# Tuning a nanobody against a Xanthomonas lectin

The nanobody covered a patch of strands and adjoining loops on a Xanthomonas lectin, where hydrophobic side chains lay near an arginine, an aspartate and a glutamine. All structures and binding outcomes here were computed, not measured.

Target sequence: MTNNAMGQLLDAAAHTGAAGVRVVAGVVGADGAVRNGAGYAVAHVSTGHYLVSFQPPFQALDGVSVTQIYPGDGSTCDNAVIIRLDAGQVLLKTGDGGGNQSDRDFSFVAIGQGGALA

Starting nanobody: QVQLQESGGGLVQAGGSLRLSCTTSGFTSSIVLVSWFRQAPGEEREFVGAIDLELDRLYYADSVKGRFTISRDNAKNTFYLQMNSLKTEDTAVYYCAASTPTRYPGVYYLYWGQGTQVTVSS

A model of the two together, with the target as the first chain:
Amino acid sequence: MTNNAMGQLLDAAAHTGAAGVRVVAGVVGADGAVRNGAGYAVAHVSTGHYLVSFQPPFQALDGVSVTQIYPGDGSTCDNAVIIRLDAGQVLLKTGDGGGNQSDRDFSFVAIGQGGALA
Amino acid sequence: QVQLQESGGGLVQAGGSLRLSCTTSGFTSSIVLVSWFRQAPGEEREFVGAIDLELDRLYYADSVKGRFTISRDNAKNTFYLQMNSLKTEDTAVYYCAASTPTRYPGVYYLYWGQGTQVTVSS
Repeated sequence: MTNNAMGQLLDAAAHTGAAGVRVVAGVVGADGAVRNGAGYAVAHVSTGHYLVSFQPPFQALDGVSVTQIYPGDGSTCDNAVIIRLDAGQVLLKTGDGGGNQSDRDFSFVAIGQGGALA
Repeated sequence: QVQLQESGGGLVQAGGSLRLSCTTSGFTSSIVLVSWFRQAPGEEREFVGAIDLELDRLYYADSVKGRFTISRDNAKNTFYLQMNSLKTEDTAVYYCAASTPTRYPGVYYLYWGQGTQVTVSS
């Protein structure tokens, strides 16, 4: 009855949010594959470069956070950098601890306006 | 004053081709990215592809990669979406969008065209 089915229903409602607030979150593989989350697509266009496109686009994008997922003994200097963002997409690059572009898994959260329950 | 105008939509049989145009006008800032999106009836608007004018890069959604091509005509401020090997699932209203700088580096405004209908019949 309640936990998984109800949790999935509540999660869907939470992702659409109250009037106007919308969350899109995901986990993306180094090859550009969508591993978790919905409401976005990814284009892996070259080494360490990813375009994340929101489906649908936000009416207004309030913010995005991106963090690399790097298991094992990865460096805290390994970083994801947002190059450009607008209400429809985020262009980002990923790299190694020396600042070289490198394919990496990453997680992101985007928050903005563009969903209403009504 | 900023406007994007799509054209070139229509009815086409599966396997056929269409070329959409997006003509830009009224922009006082440089356009840094032109994107194509599409929306089928009852569906969410989805990304099709983009041309990044600062990085000289092209992006395509997996569903259209190898079939659709984005290009630009600098002399006419026009961007094209060449759609080949069309499938019935490509039926949608197609929108172009342009990204222009805000006062904050790396953060952009997004402007939309009105859309053009593409219908692919079997």

Numbering runs sequentially along each chain, not by an antibody scheme. Each mutant was made from, and compared with, the parent sequence, meaning the best nanobody so far.

## 1. Positions 33 and 35

The CDR1 edits were leucine 33 to glutamate and serine 35 to glutamate. Leu33 had touched target Gln89, and Ser35 had hydrogen-bonded to it. The predicted loss was large. No reliable binding pose emerged, perhaps because target Asp86 repelled the added negative charges.

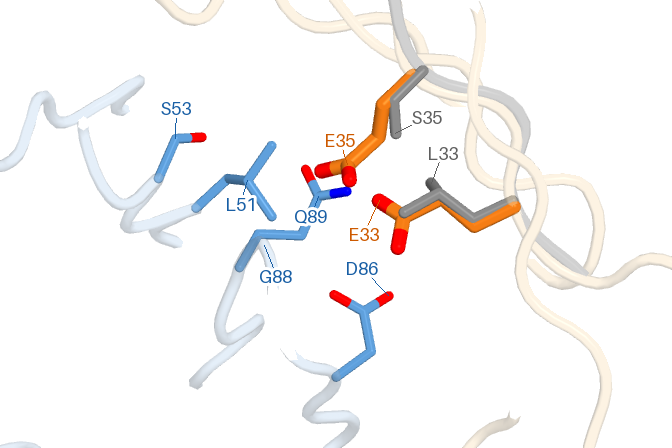
Glutamates 33 and 35 overlaid on the parent's pose near target Asp86 and Gln89, with old side chains gray, new ones orange and target residues blue. Only one of the repeated predictions is pictured each time, with dashes for its possible hydrogen bonds; the text follows the consensus of the predictions, so the two can differ.

## 2. Position 108

In CDR3, tyrosine 108 to aspartate replaced a residue that lay against target Arg84 and shared a backbone hydrogen bond with target Leu85. This mutant far outperformed the start in silico and became the parent sequence. Asp108 kept the backbone bond and formed a salt bridge with Arg84, an attraction that probably outweighed repulsion from target Asp86.

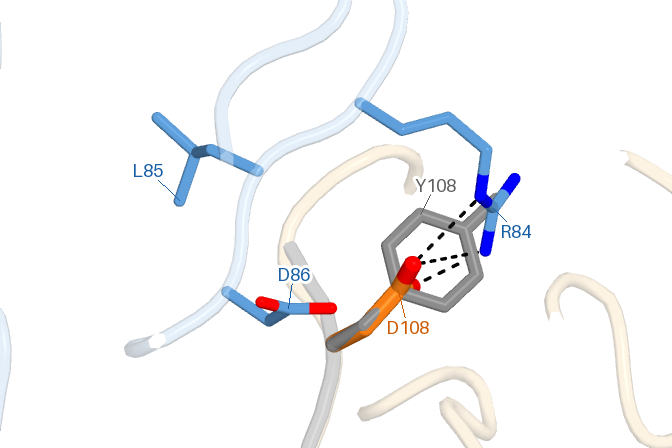
Tyrosine 108 to aspartate, with target Arg84, Leu85 and Asp86.

## 3. Positions 32 and 33

Valine 32 to tyrosine and leucine 33 to methionine changed residues touching target Arg84 and Gln89, respectively. The modelled interaction got stronger, and both edits were kept. Those contacts persisted while others shifted: binder Phe47 gained a backbone hydrogen bond to target Gln55, binder Val107 reached target Leu61 and Asp86, and binder Arg57 and Gly106 lost bonds to target Ser46 and Leu85. Either edit may have improved the fit.

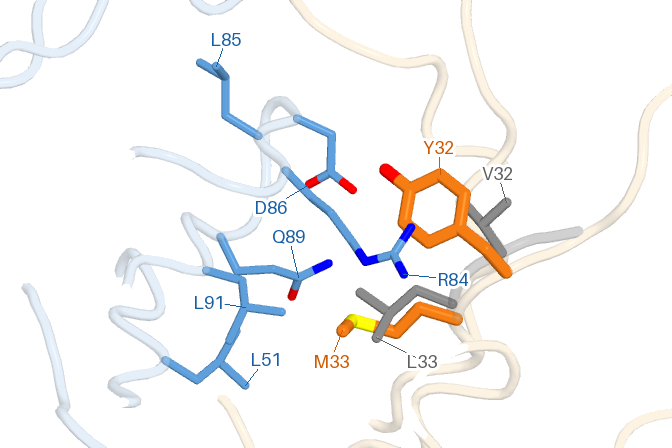
New Tyr32 and Met33, with target Leu51, Arg84 and Gln89.

## 4. Positions 33 and 54

Methionine 33 to glutamate came with glutamate 54 to phenylalanine. Met33 had contacted target Gln89, while Glu54 in CDR2 had formed a salt bridge with target Arg84. The pair was predicted to impair binding severely. The mutant could not be placed confidently; losing the bridge, burying a new charge or both might explain this.

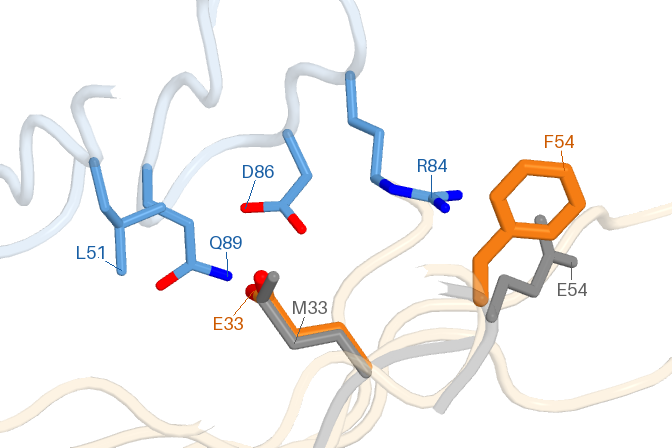
New Glu33 and Phe54 overlaid on the parent's pose near target Arg84 and Gln89.

## 5. Positions 108 and 110

This mutant combined aspartate 108 to serine with leucine 110 to tyrosine. Asp108 had retained its backbone bond to target Leu85, though no longer a clear salt bridge, and Leu110 had rested on target Asp86 and Ala87. A large predicted loss followed. Ser108 kept the bond and touched Asp86, while Tyr110 additionally reached target Gly88. The missing charge or the bulkier ring may have been responsible.

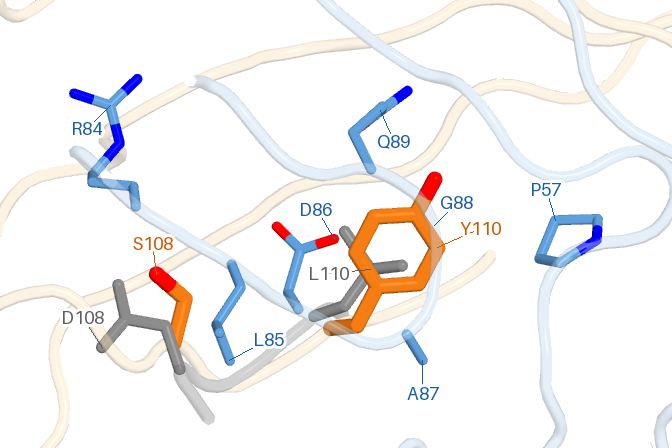
New Ser108 and Tyr110, with target Arg84 through Gln89.

## 6. Positions 57 and 59

The CDR2 edits were arginine 57 to leucine and tyrosine 59 to tryptophan. Arg57 had hydrogen-bonded to target His49, and Tyr59 had covered target Ala43, Val45 and Leu51. The mutant underperformed in silico. Leu57 still touched His49 and Trp59 added target Leu91, but the extra hydrophobic contact apparently could not offset the loss of hydrogen bonds from Arg57 and binder Phe47.

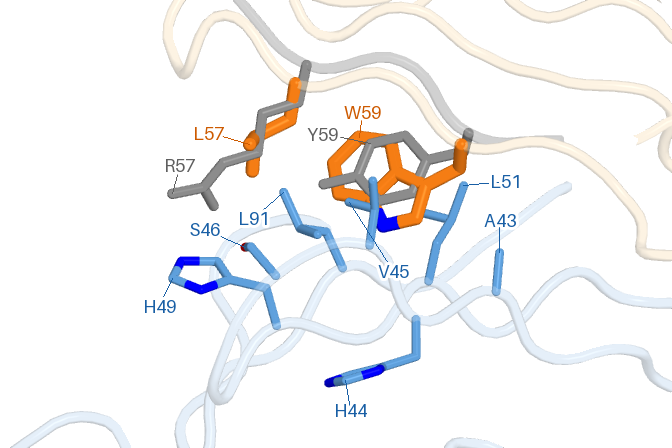
New Leu57 and Trp59, with target Val45, His49, Leu51 and Leu91.

## 7. Position 108

Aspartate 108 to tyrosine restored the starting residue where the backbone bonded to target Leu85. The modelled interaction got much weaker. Tyr108 kept that bond and even hydrogen-bonded to target Arg84, although binder Met33 and Val107 lost contacts. This lone edit suggested that negative charge suited the position better than an aromatic ring.

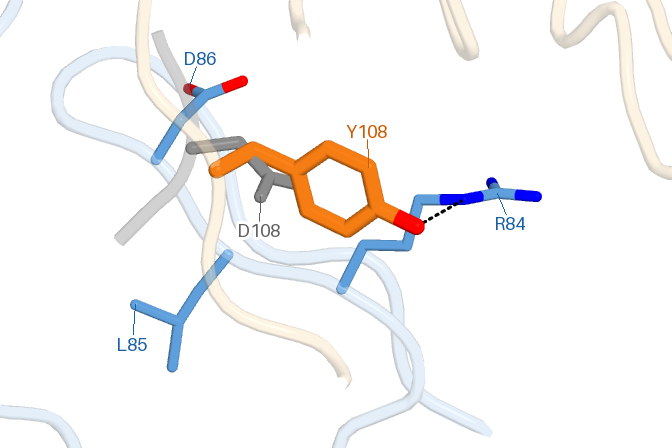
Aspartate 108 to tyrosine, with target Arg84, Leu85 and Asp86.

## 8. Positions 59 and 99

Tyrosine 59 to tryptophan accompanied serine 99 to glycine. Tyr59 had sat on the target's hydrophobic patch around Val45, and Ser99 in CDR3 had hydrogen-bonded to target Asp86. Predicted binding fell sharply. No dependable pose was found, possibly because glycine removed the hydroxyl and loosened the loop, though tryptophan may have contributed.

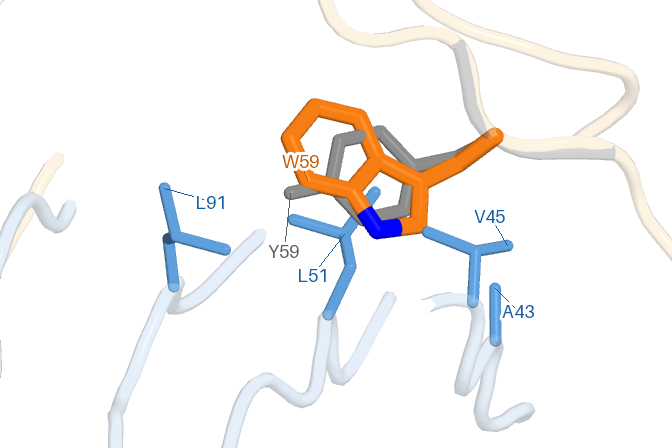
Tyrosine 59 to tryptophan overlaid on the parent's pose near target Val45 and Leu51.

## 9. Positions 59 and 99

Tyrosine 59 to tryptophan was next paired with serine 99 to threonine, at the same contacts with the target's hydrophobic patch and Asp86. This mutant greatly underperformed in silico. Thr99 preserved the hydrogen bond, Trp59 traded target Ala43 for Leu91, and binder Phe47 lost its backbone bond. Extra bulk at either site may have shifted the nanobody.

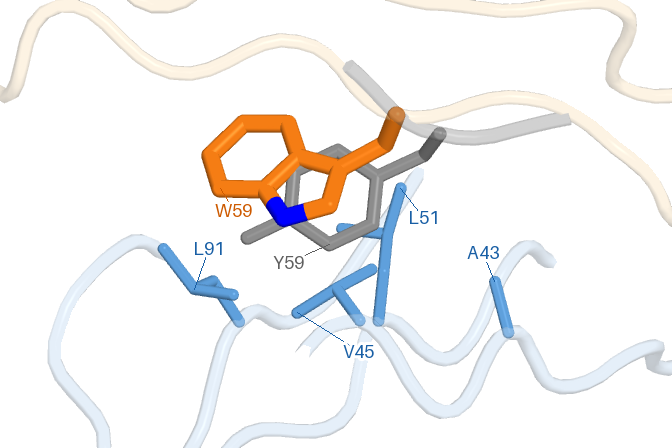
Tyrosine 59 to tryptophan, with target Ala43, Val45, Leu51 and Leu91.

## 10. Positions 109 and 110

The edits were tyrosine 109 to arginine and leucine 110 to phenylalanine. Tyr109 had only grazed target Asp86, whereas Leu110 had leaned on Asp86 and Ala87. The result was a large predicted loss. Arg109 found no lasting partner, and Phe110 extended to target Gly88. As in mutant 5, a ring may have crowded this loop, but neither mutant isolated that effect.

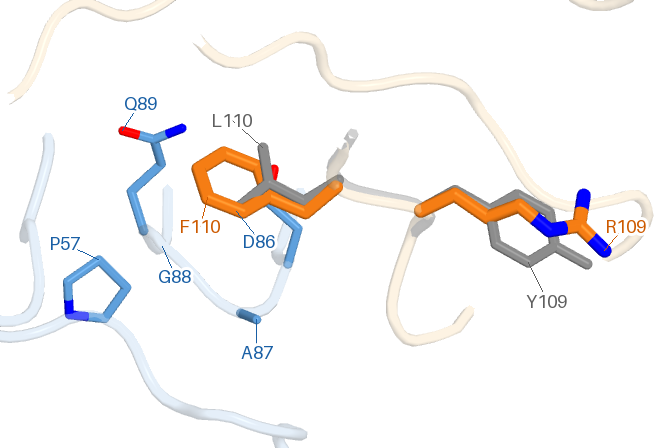
New Arg109 and Phe110, with target Asp86, Ala87 and Gly88.

## 11. Positions 59 and 108

Tyrosine 59 to methionine and aspartate 108 to valine altered residues contacting the target's hydrophobic patch and Leu85 backbone, respectively. Together they were predicted to impair binding greatly. The pose was uncertain, so loss of the ring or the charge remained a tentative explanation.

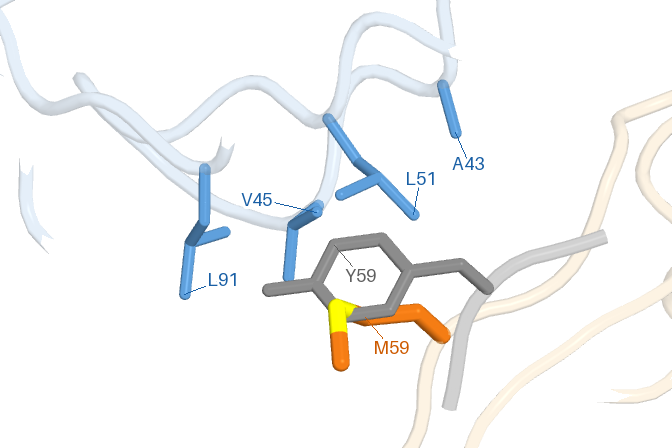
Tyrosine 59 to methionine, with target Ala43, Val45, Leu51 and Leu91.

## 12. Position 55

Leucine 55 to tryptophan enlarged a CDR2 residue that had just brushed target Arg84 and Leu91. The modelled interaction weakened. Trp55 reached target Ile83, but binder Phe47 lost its backbone bond to target Gln55, suggesting that accommodating the ring disturbed the fit elsewhere.

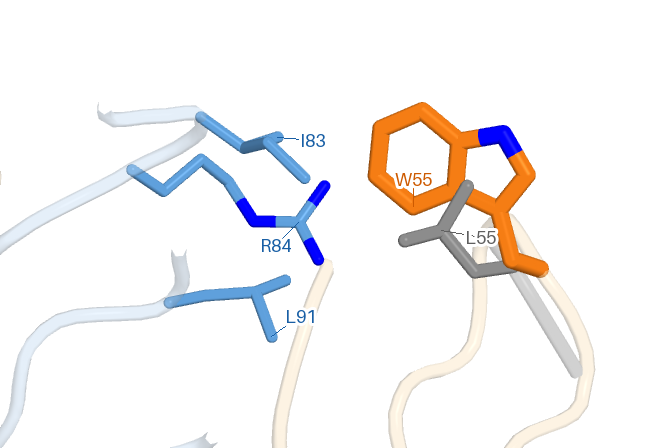
Leucine 55 to tryptophan, with target Ile83, Arg84 and Leu91.

## 13. Positions 33 and 108

Methionine 33 to asparagine and aspartate 108 to histidine replaced partners of target Gln89 and Leu85, respectively. In silico, the mutant underperformed by a wide margin. The shorter Asn33 hardly reached the target, while His108 kept the backbone bond and lay against target Arg84. Poorer packing, the lost negative charge or both were plausible causes.

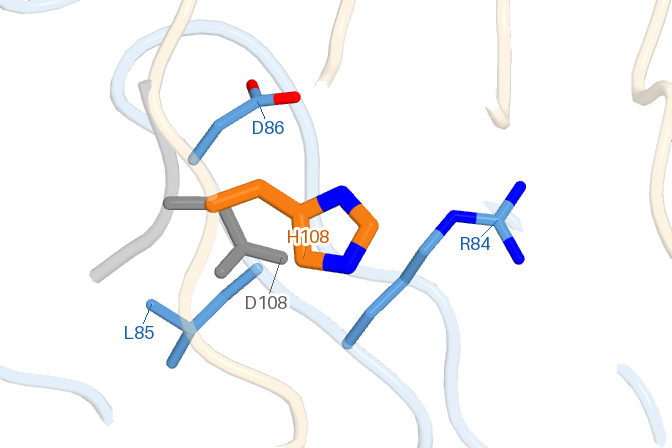
Aspartate 108 to histidine, with target Arg84, Leu85 and Asp86.

## 14. Positions 32 and 35

Tyrosine 32 to threonine came with serine 35 to glutamine. Tyr32 had rested against target Arg84, and Ser35 by now only skimmed target Gln89. The pair brought a predicted gain, making this the parent sequence. Thr32 still touched Arg84, Gln35 met Gln89 and hydrogen-bonded to target Asp86, and binder Gly106 regained its backbone bond to target Leu85. Glutamine's longer reach may have helped, though the edits were not tested separately.

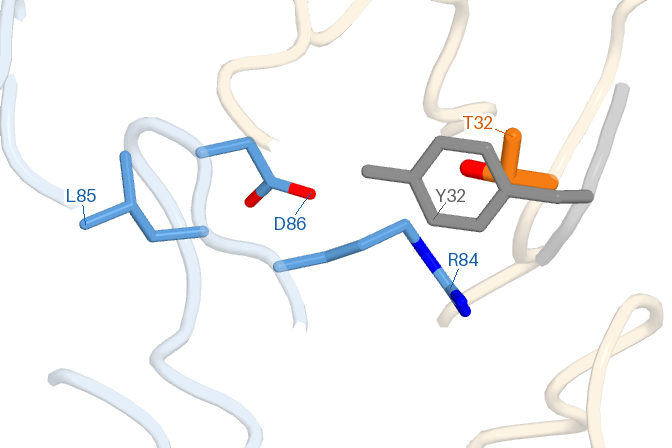
Tyrosine 32 to threonine, with target Arg84, Leu85 and Asp86.

## 15. Positions 57 and 108

This mutant carried arginine 57 to isoleucine and aspartate 108 to tyrosine. Arg57 had hydrogen-bonded to target Ser46, and Asp108 to the backbone of target Leu85. The modelled interaction became far weaker. Ile57 made little contact, and Tyr108 settled against target Arg84 while binder Thr32 left it. Removing the charge probably hurt, as in mutant 7, perhaps compounded by the lost Ser46 bond.

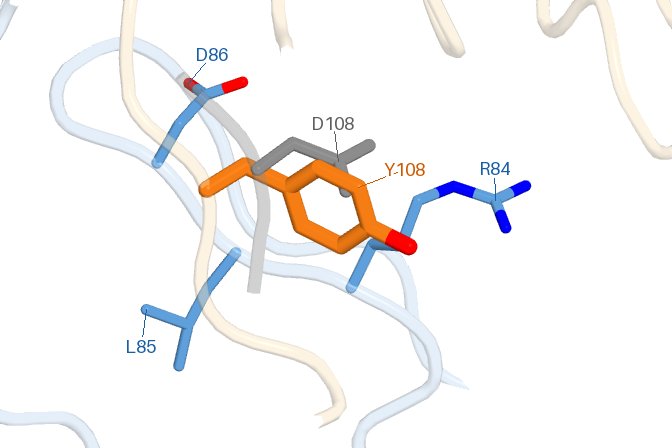
Aspartate 108 to tyrosine, with target Arg84, Leu85 and Asp86.

## 16. Positions 33 and 107

Methionine 33 to glutamine was combined with valine 107 to glutamine. Met33 had touched target Leu51 and Gln89, and Val107 had touched target Leu85. The predicted loss was steep. Gln107 stayed on Leu85, but Gln33 lost Leu51 and scarcely met Gln89. Polar amides were probably poorer partners for these leucines.

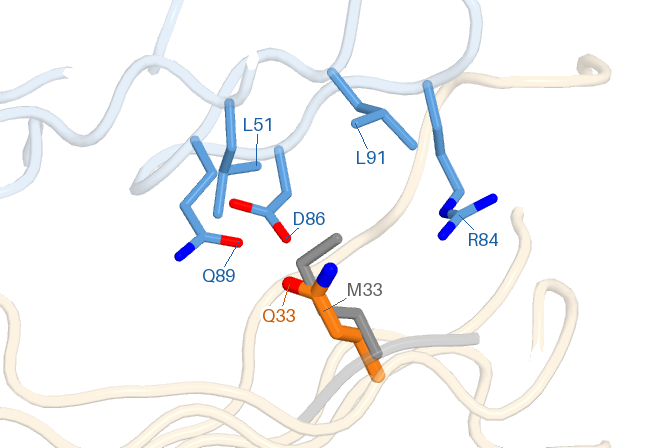
Methionine 33 to glutamine, with target Leu51, Arg84 and Gln89.

## What this target wants from a binder

Mutant 14 was best overall and far outperformed the start in silico. It carried valine 32 to threonine, leucine 33 to methionine, serine 35 to glutamine and tyrosine 108 to aspartate, and its interface was predicted with confidence.

Final nanobody: QVQLQESGGGLVQAGGSLRLSCTTSGFTSSITMVQWFRQAPGEEREFVGAIDLELDRLYYADSVKGRFTISRDNAKNTFYLQMNSLKTEDTAVYYCAASTPTRYPGVDYLYWGQGTQVTVSS

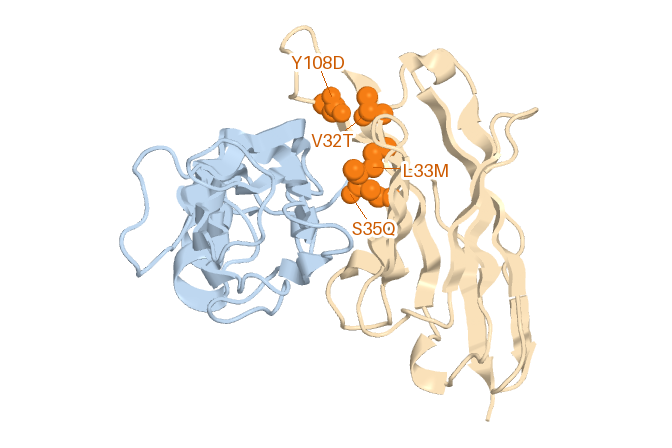
The final complex, with the target pale blue, the binder pale orange and side chains differing from the start as orange spheres.

The predictions favored negative charge around target Arg84, with salt bridges from binder Asp52 and Glu54 and, most clearly, aspartate at 108. Target Asp86 was matched by neutral hydrogen-bond donors, binder Gln35 and Ser99, while target Leu85 paired with the binder's backbone at 106 and 108.

The favored binder also had flexible, hydrophobic Met33, aromatic Tyr59, aliphatic Val107 and Leu110, and hydrogen-bonding Arg57. Its unedited framework residues Phe37, Phe47 and Trp112 covered the target around Leu51 and Pro57.

The predictions argued against removing the charge at binder position 108 or placing tryptophan at 55. On evidence from paired edits only, they also disfavored polar residues at 33, glutamate at 35, tryptophan at 59 and aromatic rings at 110, even where the larger side chains reached more of the target.